User: The target is a PadR family transcriptional regulator from a Candidatus Bathyarchaeota archaeon, possibly a single domain of it. The site spans helices, strands and connecting loops, and the binder is an antibody Fv.

Target: MKPELKPTVQERSLKAFLDLAILCALTDHPMTGYEINRLFLKKHRIFIGPSTIYSKLTSMERKGWIECIRNKAGRVYGLTEKGRKIAAKMADITREIQGFIRIMLKCRD

Starting design: VH: EVQLVESGGGLVQPGGSLRLSCAASGFTFDDYYYHWVRQAPGKGLEWVGLIRTDTGEKIYDPKFQDRATISADNSKNTAYLQMNSLRAEDTAVYYCARGDATLMLYWGQGTLVTVSS VL: DIQMTQSPSSLSASVGDRVTITCRASRDIYNRLNWYQQKPGKAPKVLIYYANRLAEGVPSRFSGSGSGTDYTLTISSLQPEDFATYYCLQNDYSPQTFGQGTKVEIK

This is the structural model for those sequences.
């Protein structure tokens, strides 16, 4: 089997920072895993497989960043207080990521 | 620090109505959920419902849904529980709690509602 | 509704004893279970959330374990201030439901 859709830089980046991207998606309101994936598809034209989304949601719940609220819409995920604190620092986190990536990919030295 | 104070309890006749208040003080970064929990004298805890204060979304235990209304006034940092058609079985201490939807972290002292003729 | 059955309903123990309280859910709740402590005349206080996470400021003698339908609160060495009623709460399915409580008394 060969990968028919090689990851782009955008797709690789979304997958590498998927937990942070999910935190940002949940800032406005709680969502199901399905809604999160539809958001990424609509906004970025990137499809993340359901098993990958739910695996990440499970790990984030175990870290206490998100919580699962079951209601008529199914399993709906939202930010906890801890998750909201991390999301509030996203500008700082983004600067650290950009700084590290610039150093890591510096080919001349 | 977050502090919660319930008020509005008291004696009420069967069939009557009561509105309980839960006034929050202190400033927290993300205080989106208020829960109501009650406890009949000498009995266990019973979850009544919650409100998400930023969206107004409410979730109730179905057995209260036709006669309970949970609301919030964010300008007053206050949550409310309106109970109608009260019965003797509704006699309880009513607590509010604040936190995440799945974590009731900060609790008030409770307010006693007595339903008696 | 998910039924939560606590065991035992009450127990007597001495200071220093290891105390174990169990909750059984009527179906899987995927670790979405909290433990609360309530002293007479006081509001409840969360001890454990998400089955095994110790809440801020709670002594390390308290621990939670379990999975699926069976969950346990353990007090490794009972202290005089641990006199209380303990409740489990599931928050996987609406409505959230408490167990009936376990009263811990000192001998």

How should I read the results?

Advisor: Structures and outcomes alike are computed predictions, with nothing measured in a lab. Each mutant is made from the running best and compared with it. Numbering is sequential along each chain and follows no antibody scheme.

User: What does heavy-chain Asp100 to Glu do?

Advisor: It is predicted to destabilize the complex greatly. This CDR-H3 aspartate lies against target Glu67 and Thr80, hydrogen bonds to the Glu81 backbone and forms a salt bridge with Arg84. The mutant has no reliable pose. Glutamate keeps the charge, so its extra length may be the problem.

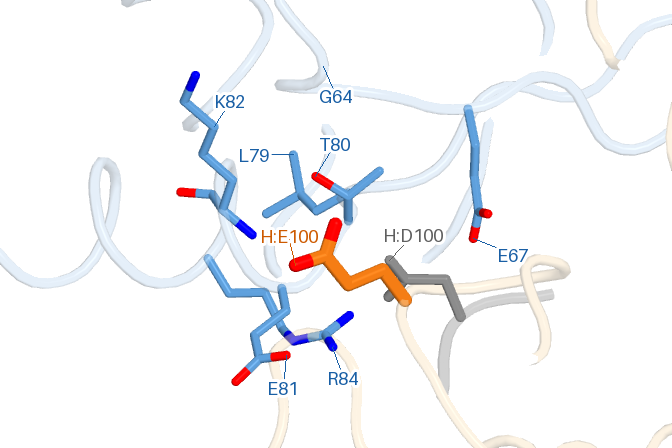
Heavy-chain Asp100 to Glu, with the old side chain gray, the new one orange and target residues, including Glu67, Glu81 and Arg84, blue. The close-ups each come from a single predicted structure, whose polar contacts are dashed; a bond that most other predictions lack is treated as absent in the text.

User: And heavy-chain Ile59 to Phe?

Advisor: That mutant ranks far lower. Ile59, in CDR-H2, has no consistent target contact, and the mutant's placement is uncertain, so the contacts don't explain the loss.

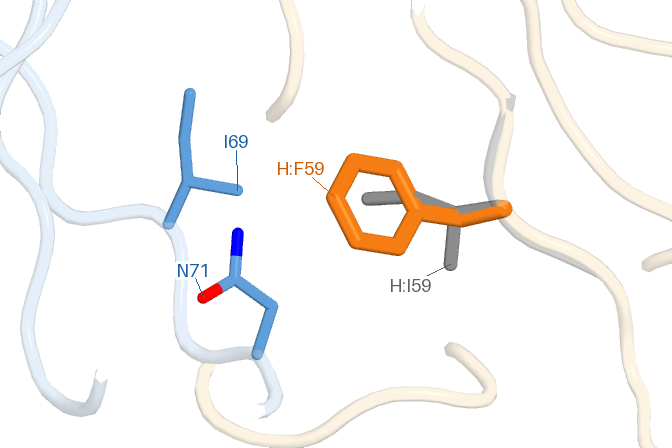
Heavy-chain Ile59 to Phe, with target Ile69 and Asn71.

User: What about light-chain Arg32 to Lys?

Advisor: It is computed to be strongly unfavorable. This CDR-L1 arginine forms a salt bridge with target Glu61 and rests on Cys68, near the like charges of Arg70 and Arg75. Lysine is also positive but yields no dependable pose, suggesting that arginine's reach or flat guanidinium group matters.

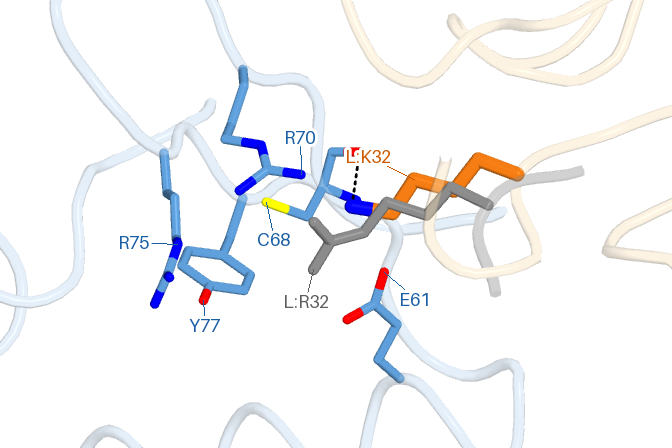
Light-chain Arg32 to Lys, with target Glu61, Cys68, Arg70 and Arg75.

User: Suppose heavy-chain Phe29 to Tyr comes with light-chain Arg53 to Tyr and Asp92 to Ala.

Advisor: Together they rank far worse. Light-chain Arg53, in CDR-L2, lies against target Arg62 and hydrogen bonds to its backbone, while light-chain Asp92, in CDR-L3, forms a salt bridge with target Arg70. Heavy-chain Phe29 makes no persistent contact. Alanine cannot form that bridge, but the mutant's pose is unresolved and no single substitution can be blamed.

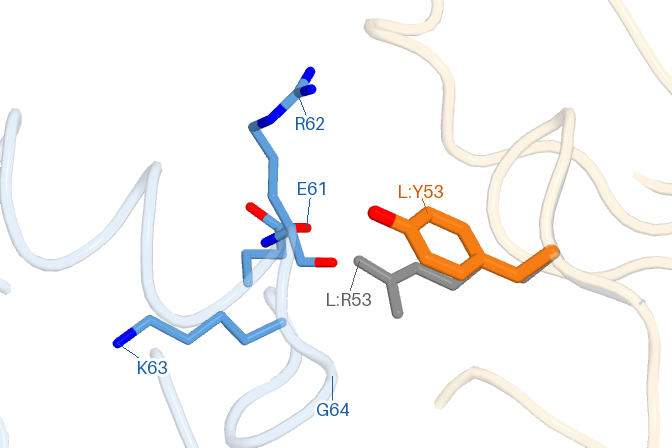
Light-chain Arg53 to Tyr, with target Glu61, Arg62 and Lys63.

User: How about heavy-chain Asp30 to Ser and Asp100 to Glu, plus light-chain Gln96 to Arg?

Advisor: This combination ranks much lower, with no trustworthy pose. In the running best, heavy-chain Asp30 in CDR-H1 hydrogen bonds through its backbone to target Arg84, and light-chain Gln96 has no regular partner. Glu100 is unfavorable alone and could account for the drop, leaving the other two effects unknown.

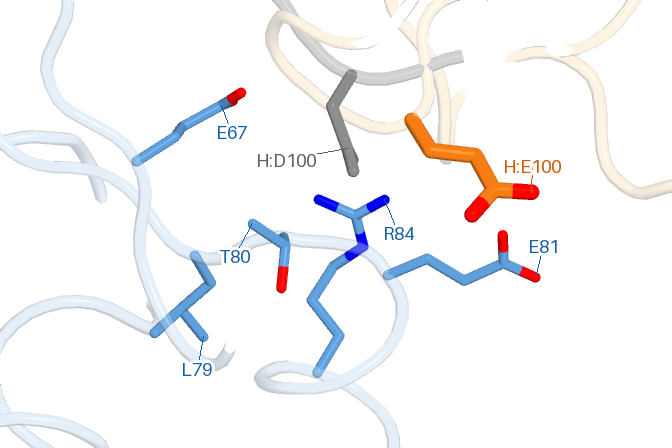
Heavy-chain Asp100 to Glu, with target Glu67, Thr80, Glu81 and Arg84.

User: What happens with light-chain Asp92 to Asn?

Advisor: It is predicted to destabilize the complex severely. Asparagine is about the same size but neutral, and the mutant cannot be placed with confidence. Losing the charge that pairs with target Arg70 is the likely cause.

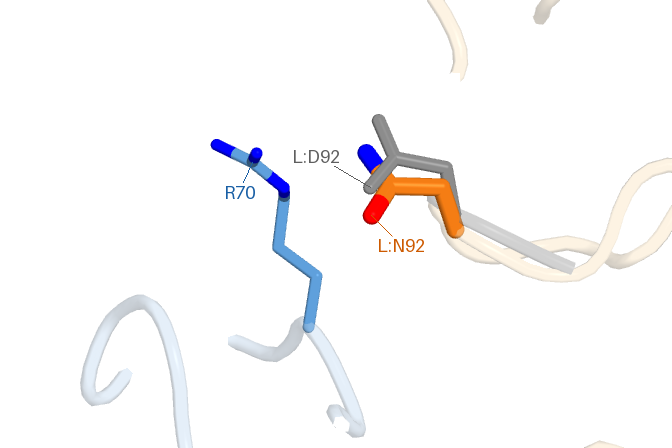
Light-chain Asp92 to Asn, with target Arg70.

User: And heavy-chain Arg52 to Pro and Ala101 to Pro, with light-chain Asp92 to Asn?

Advisor: The set is computed to be highly unfavorable, and its pose is uncertain. Heavy-chain Arg52, in CDR-H2, rests on target Pro30. Heavy-chain Ala101, in CDR-H3, touches target Ile69 and hydrogen bonds through its backbone to Glu67. Proline lacks a backbone amide hydrogen and could disturb either loop, though light-chain Asn92 is already costly alone.

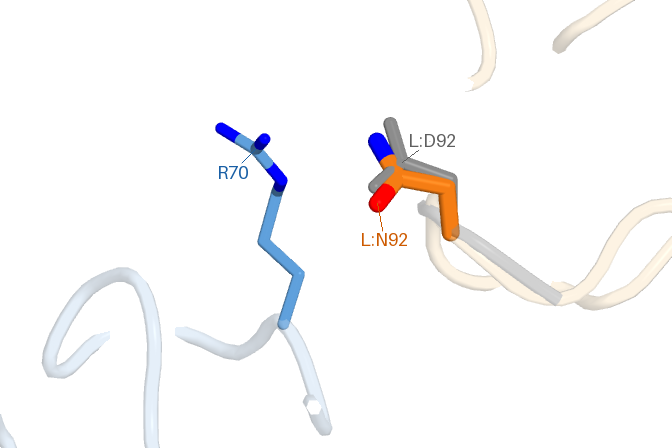
Light-chain Asp92 to Asn, shown beside target Arg70.

User: What does heavy-chain Phe29 to Asp do?

Advisor: It ranks far worse. Phe29 has no stable target contact in this design and the mutant has no clear pose, so contacts offer no explanation. The ring may support the shape of CDR-H1 in a way a small acid cannot.

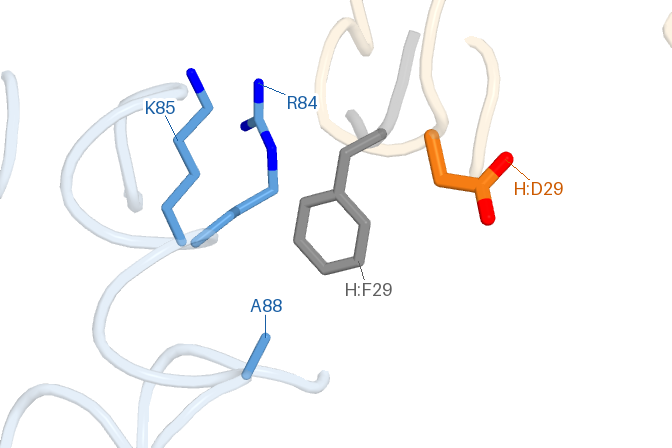
Heavy-chain Phe29 to Asp, with target Arg84, Lys85 and Ala88.

User: And light-chain Asn91 to Thr?

Advisor: This mutant ranks higher and becomes the running best. Asn91, in CDR-L3, only grazes target Cys68, and threonine grazes both Cys68 and Ile69. Such light contact explains little, although the branched side chain might help position the loop.

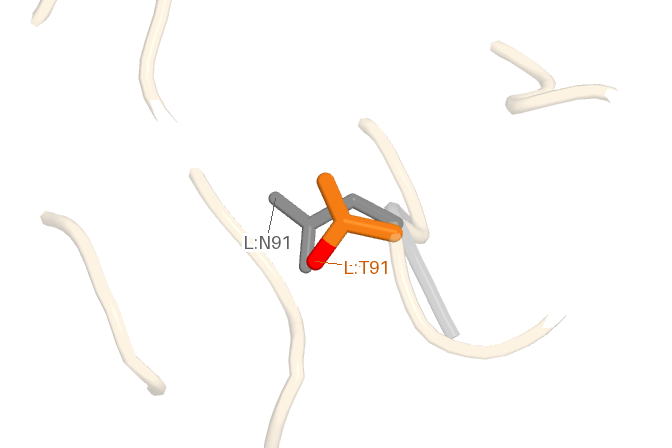
Light-chain Asn91 to Thr, with no target residue close enough to draw.

User: What about light-chain Ala55 to Glu?

Advisor: It is computed to be very unfavorable. Neither side chain at this CDR-L2 position keeps contact with the target, yet the pose shifts and light-chain Arg53 loses a hydrogen bond to the backbone of target Glu61. The effect appears indirect.

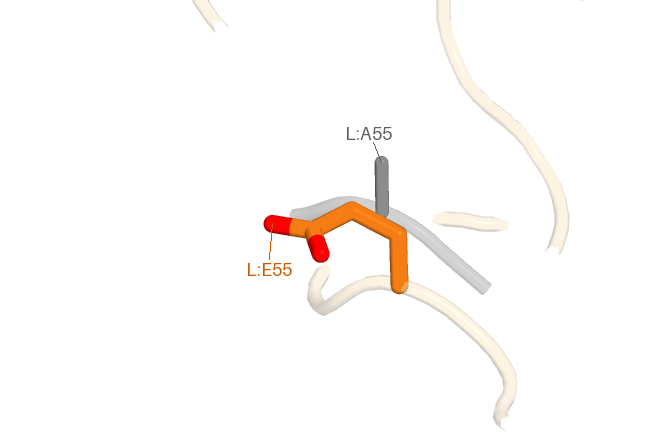
Light-chain Ala55 to Glu, with no target residue close enough to draw.

User: How does light-chain Asp92 to Ser fare?

Advisor: It ranks far lower. In the running best, Asp92 engages target Arg70 through packing, a salt bridge and a hydrogen bond between backbones. Serine gives no reliable pose. Like asparagine and alanine, it removes the negative charge, which this position seems to need.

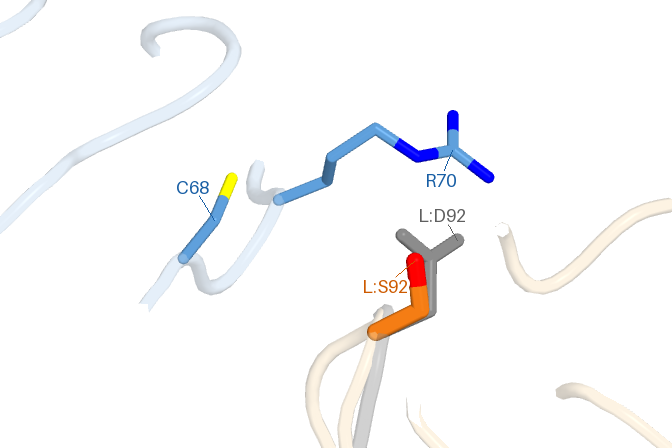
Light-chain Asp92 to Ser, with target Cys68 and Arg70.

User: And heavy-chain Phe29 to Tyr on its own?

Advisor: That is predicted to destabilize the complex markedly. Phe29 now lies against target Lys85, while the mutant's placement is unclear. Tyrosine and aspartate both add polarity here, so the position may need a purely hydrophobic side chain.

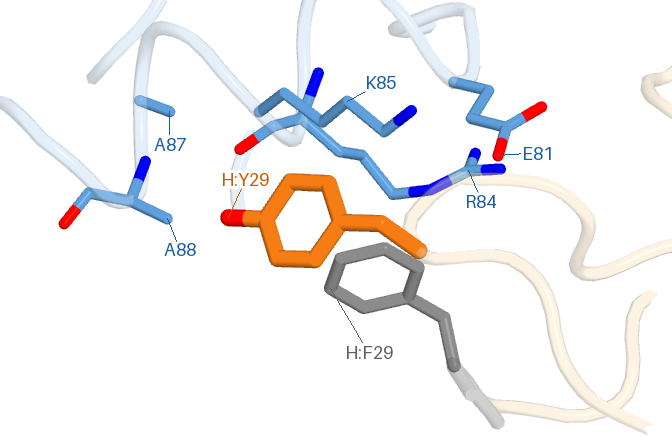
Heavy-chain Phe29 to Tyr, with target Glu81, Arg84 and Lys85.

User: What about heavy-chain Tyr32 to Phe, with light-chain Arg27 to Leu and Tyr30 to Asp?

Advisor: The trio ranks much worse. Heavy-chain Tyr32 only brushes target Arg84. In CDR-L1, light-chain Tyr30 brushes target Arg70, and light-chain Arg27 sits near that same positive charge. With no dependable pose for the mutant, these marginal contacts leave the loss unexplained.

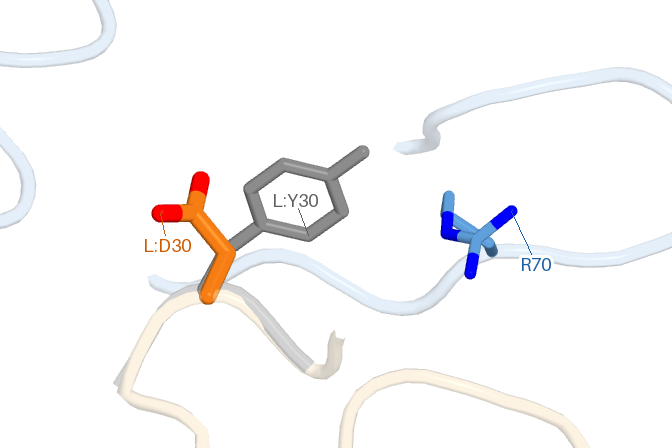
Light-chain Tyr30 to Asp, with target Arg70.

User: How about heavy-chain Thr55 to Tyr and Glu57 to Ile, with light-chain Tyr93 to Glu?

Advisor: They are predicted to stabilize the complex, and all three join the running best. In CDR-H2, heavy-chain Thr55 and Glu57 scarcely reach target Asp28 and Pro30, respectively. Their replacements make fuller contact: Tyr55 covers target Asp28, His29 and Pro30, and Ile57 rests on Pro30, whose nonpolar ring plausibly suits both.

Light-chain Tyr93 lies against target Arg70 and Asn71, whereas Glu93 only grazes Arg70, though its charge may suit this basic patch. Light-chain Asp92 switches its salt bridge from target Arg70 to Arg75, which light-chain Tyr30 now also contacts. Heavy-chain Arg52 leaves target Pro30 and nears the like charge of Arg84. No substitution can be credited separately.

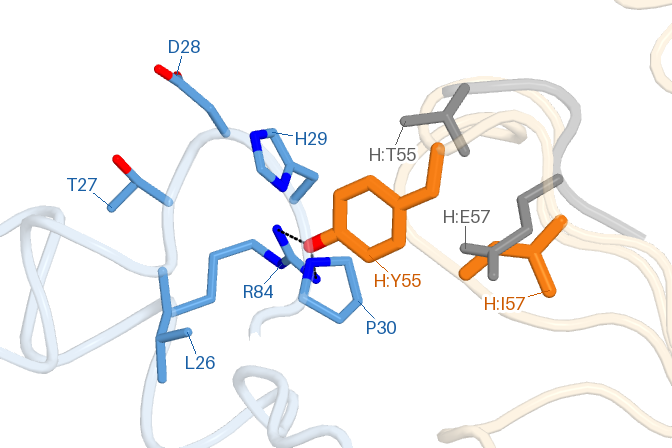
Heavy-chain Thr55 to Tyr and Glu57 to Ile, with target Asp28, His29 and Pro30.

User: And light-chain Asn31 to Tyr?

Advisor: It is computed to be favorable and is carried forward. Neither residue at this CDR-L1 position holds a target contact. Light-chain Asp92 gains a hydrogen bond from its backbone to target Arg75, while light-chain Tyr30 stops resting on that arginine. Any benefit is probably indirect.

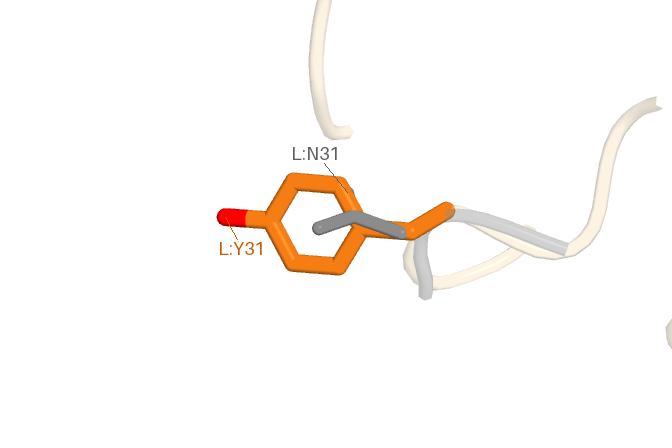
Light-chain Asn31 to Tyr, with no target residue close enough to draw.

User: Which design is best overall?

Advisor: It carries heavy-chain Thr55 to Tyr and Glu57 to Ile, with light-chain Asn31 to Tyr, Asn91 to Thr and Tyr93 to Glu. It ranks far better than the start, and its interface is confidently predicted.

Final design: VH: EVQLVESGGGLVQPGGSLRLSCAASGFTFDDYYYHWVRQAPGKGLEWVGLIRTDYGIKIYDPKFQDRATISADNSKNTAYLQMNSLRAEDTAVYYCARGDATLMLYWGQGTLVTVSS VL: DIQMTQSPSSLSASVGDRVTITCRASRDIYYRLNWYQQKPGKAPKVLIYYANRLAEGVPSRFSGSGSGTDYTLTISSLQPEDFATYYCLQTDESPQTFGQGTKVEIK

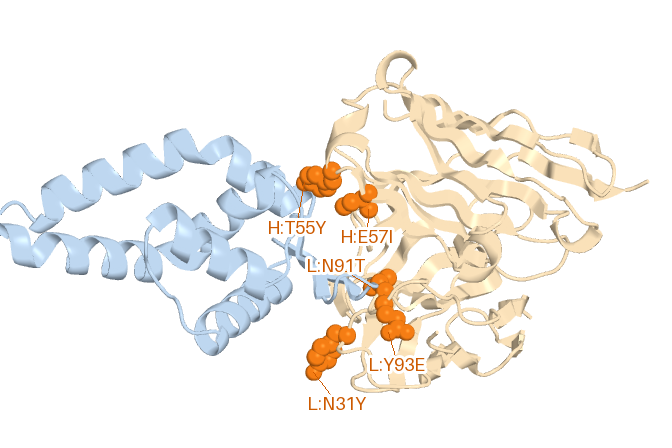
The whole final complex, with the target pale blue, the binder pale orange and side chains that differ from the start as orange spheres.

User: What does this target want from a binder?

Advisor: The predictions favor a short acid at heavy-chain 100, against target Thr80 and the Glu81 backbone, with heavy-chain Ala101 and Thr102 hydrogen bonding to target Glu67. They favor arginine at light-chain 32 for target Glu61, alongside light-chain Arg53, which bonds to the backbone of target Glu61 and Arg62.

Acidic CDR-L3 residues appear to suit the basic patch: in the final model, light-chain Asp92 pairs with target Arg75 and light-chain Glu93 with target Arg70. Aromatic and aliphatic side chains at heavy-chain 55 and 57 cover the area around target Pro30, though they are favored only as a set with light-chain Glu93. Light-chain Thr91 and Tyr31 each help with little or no direct contact.

The predictions disfavor neutralizing light-chain Asp92, adding polarity at heavy-chain Phe29, and placing Phe at heavy-chain 59 or Glu at light-chain 55. They also argue against swapping on charge alone, as with Glu for heavy-chain Asp100 or Lys for light-chain Arg32.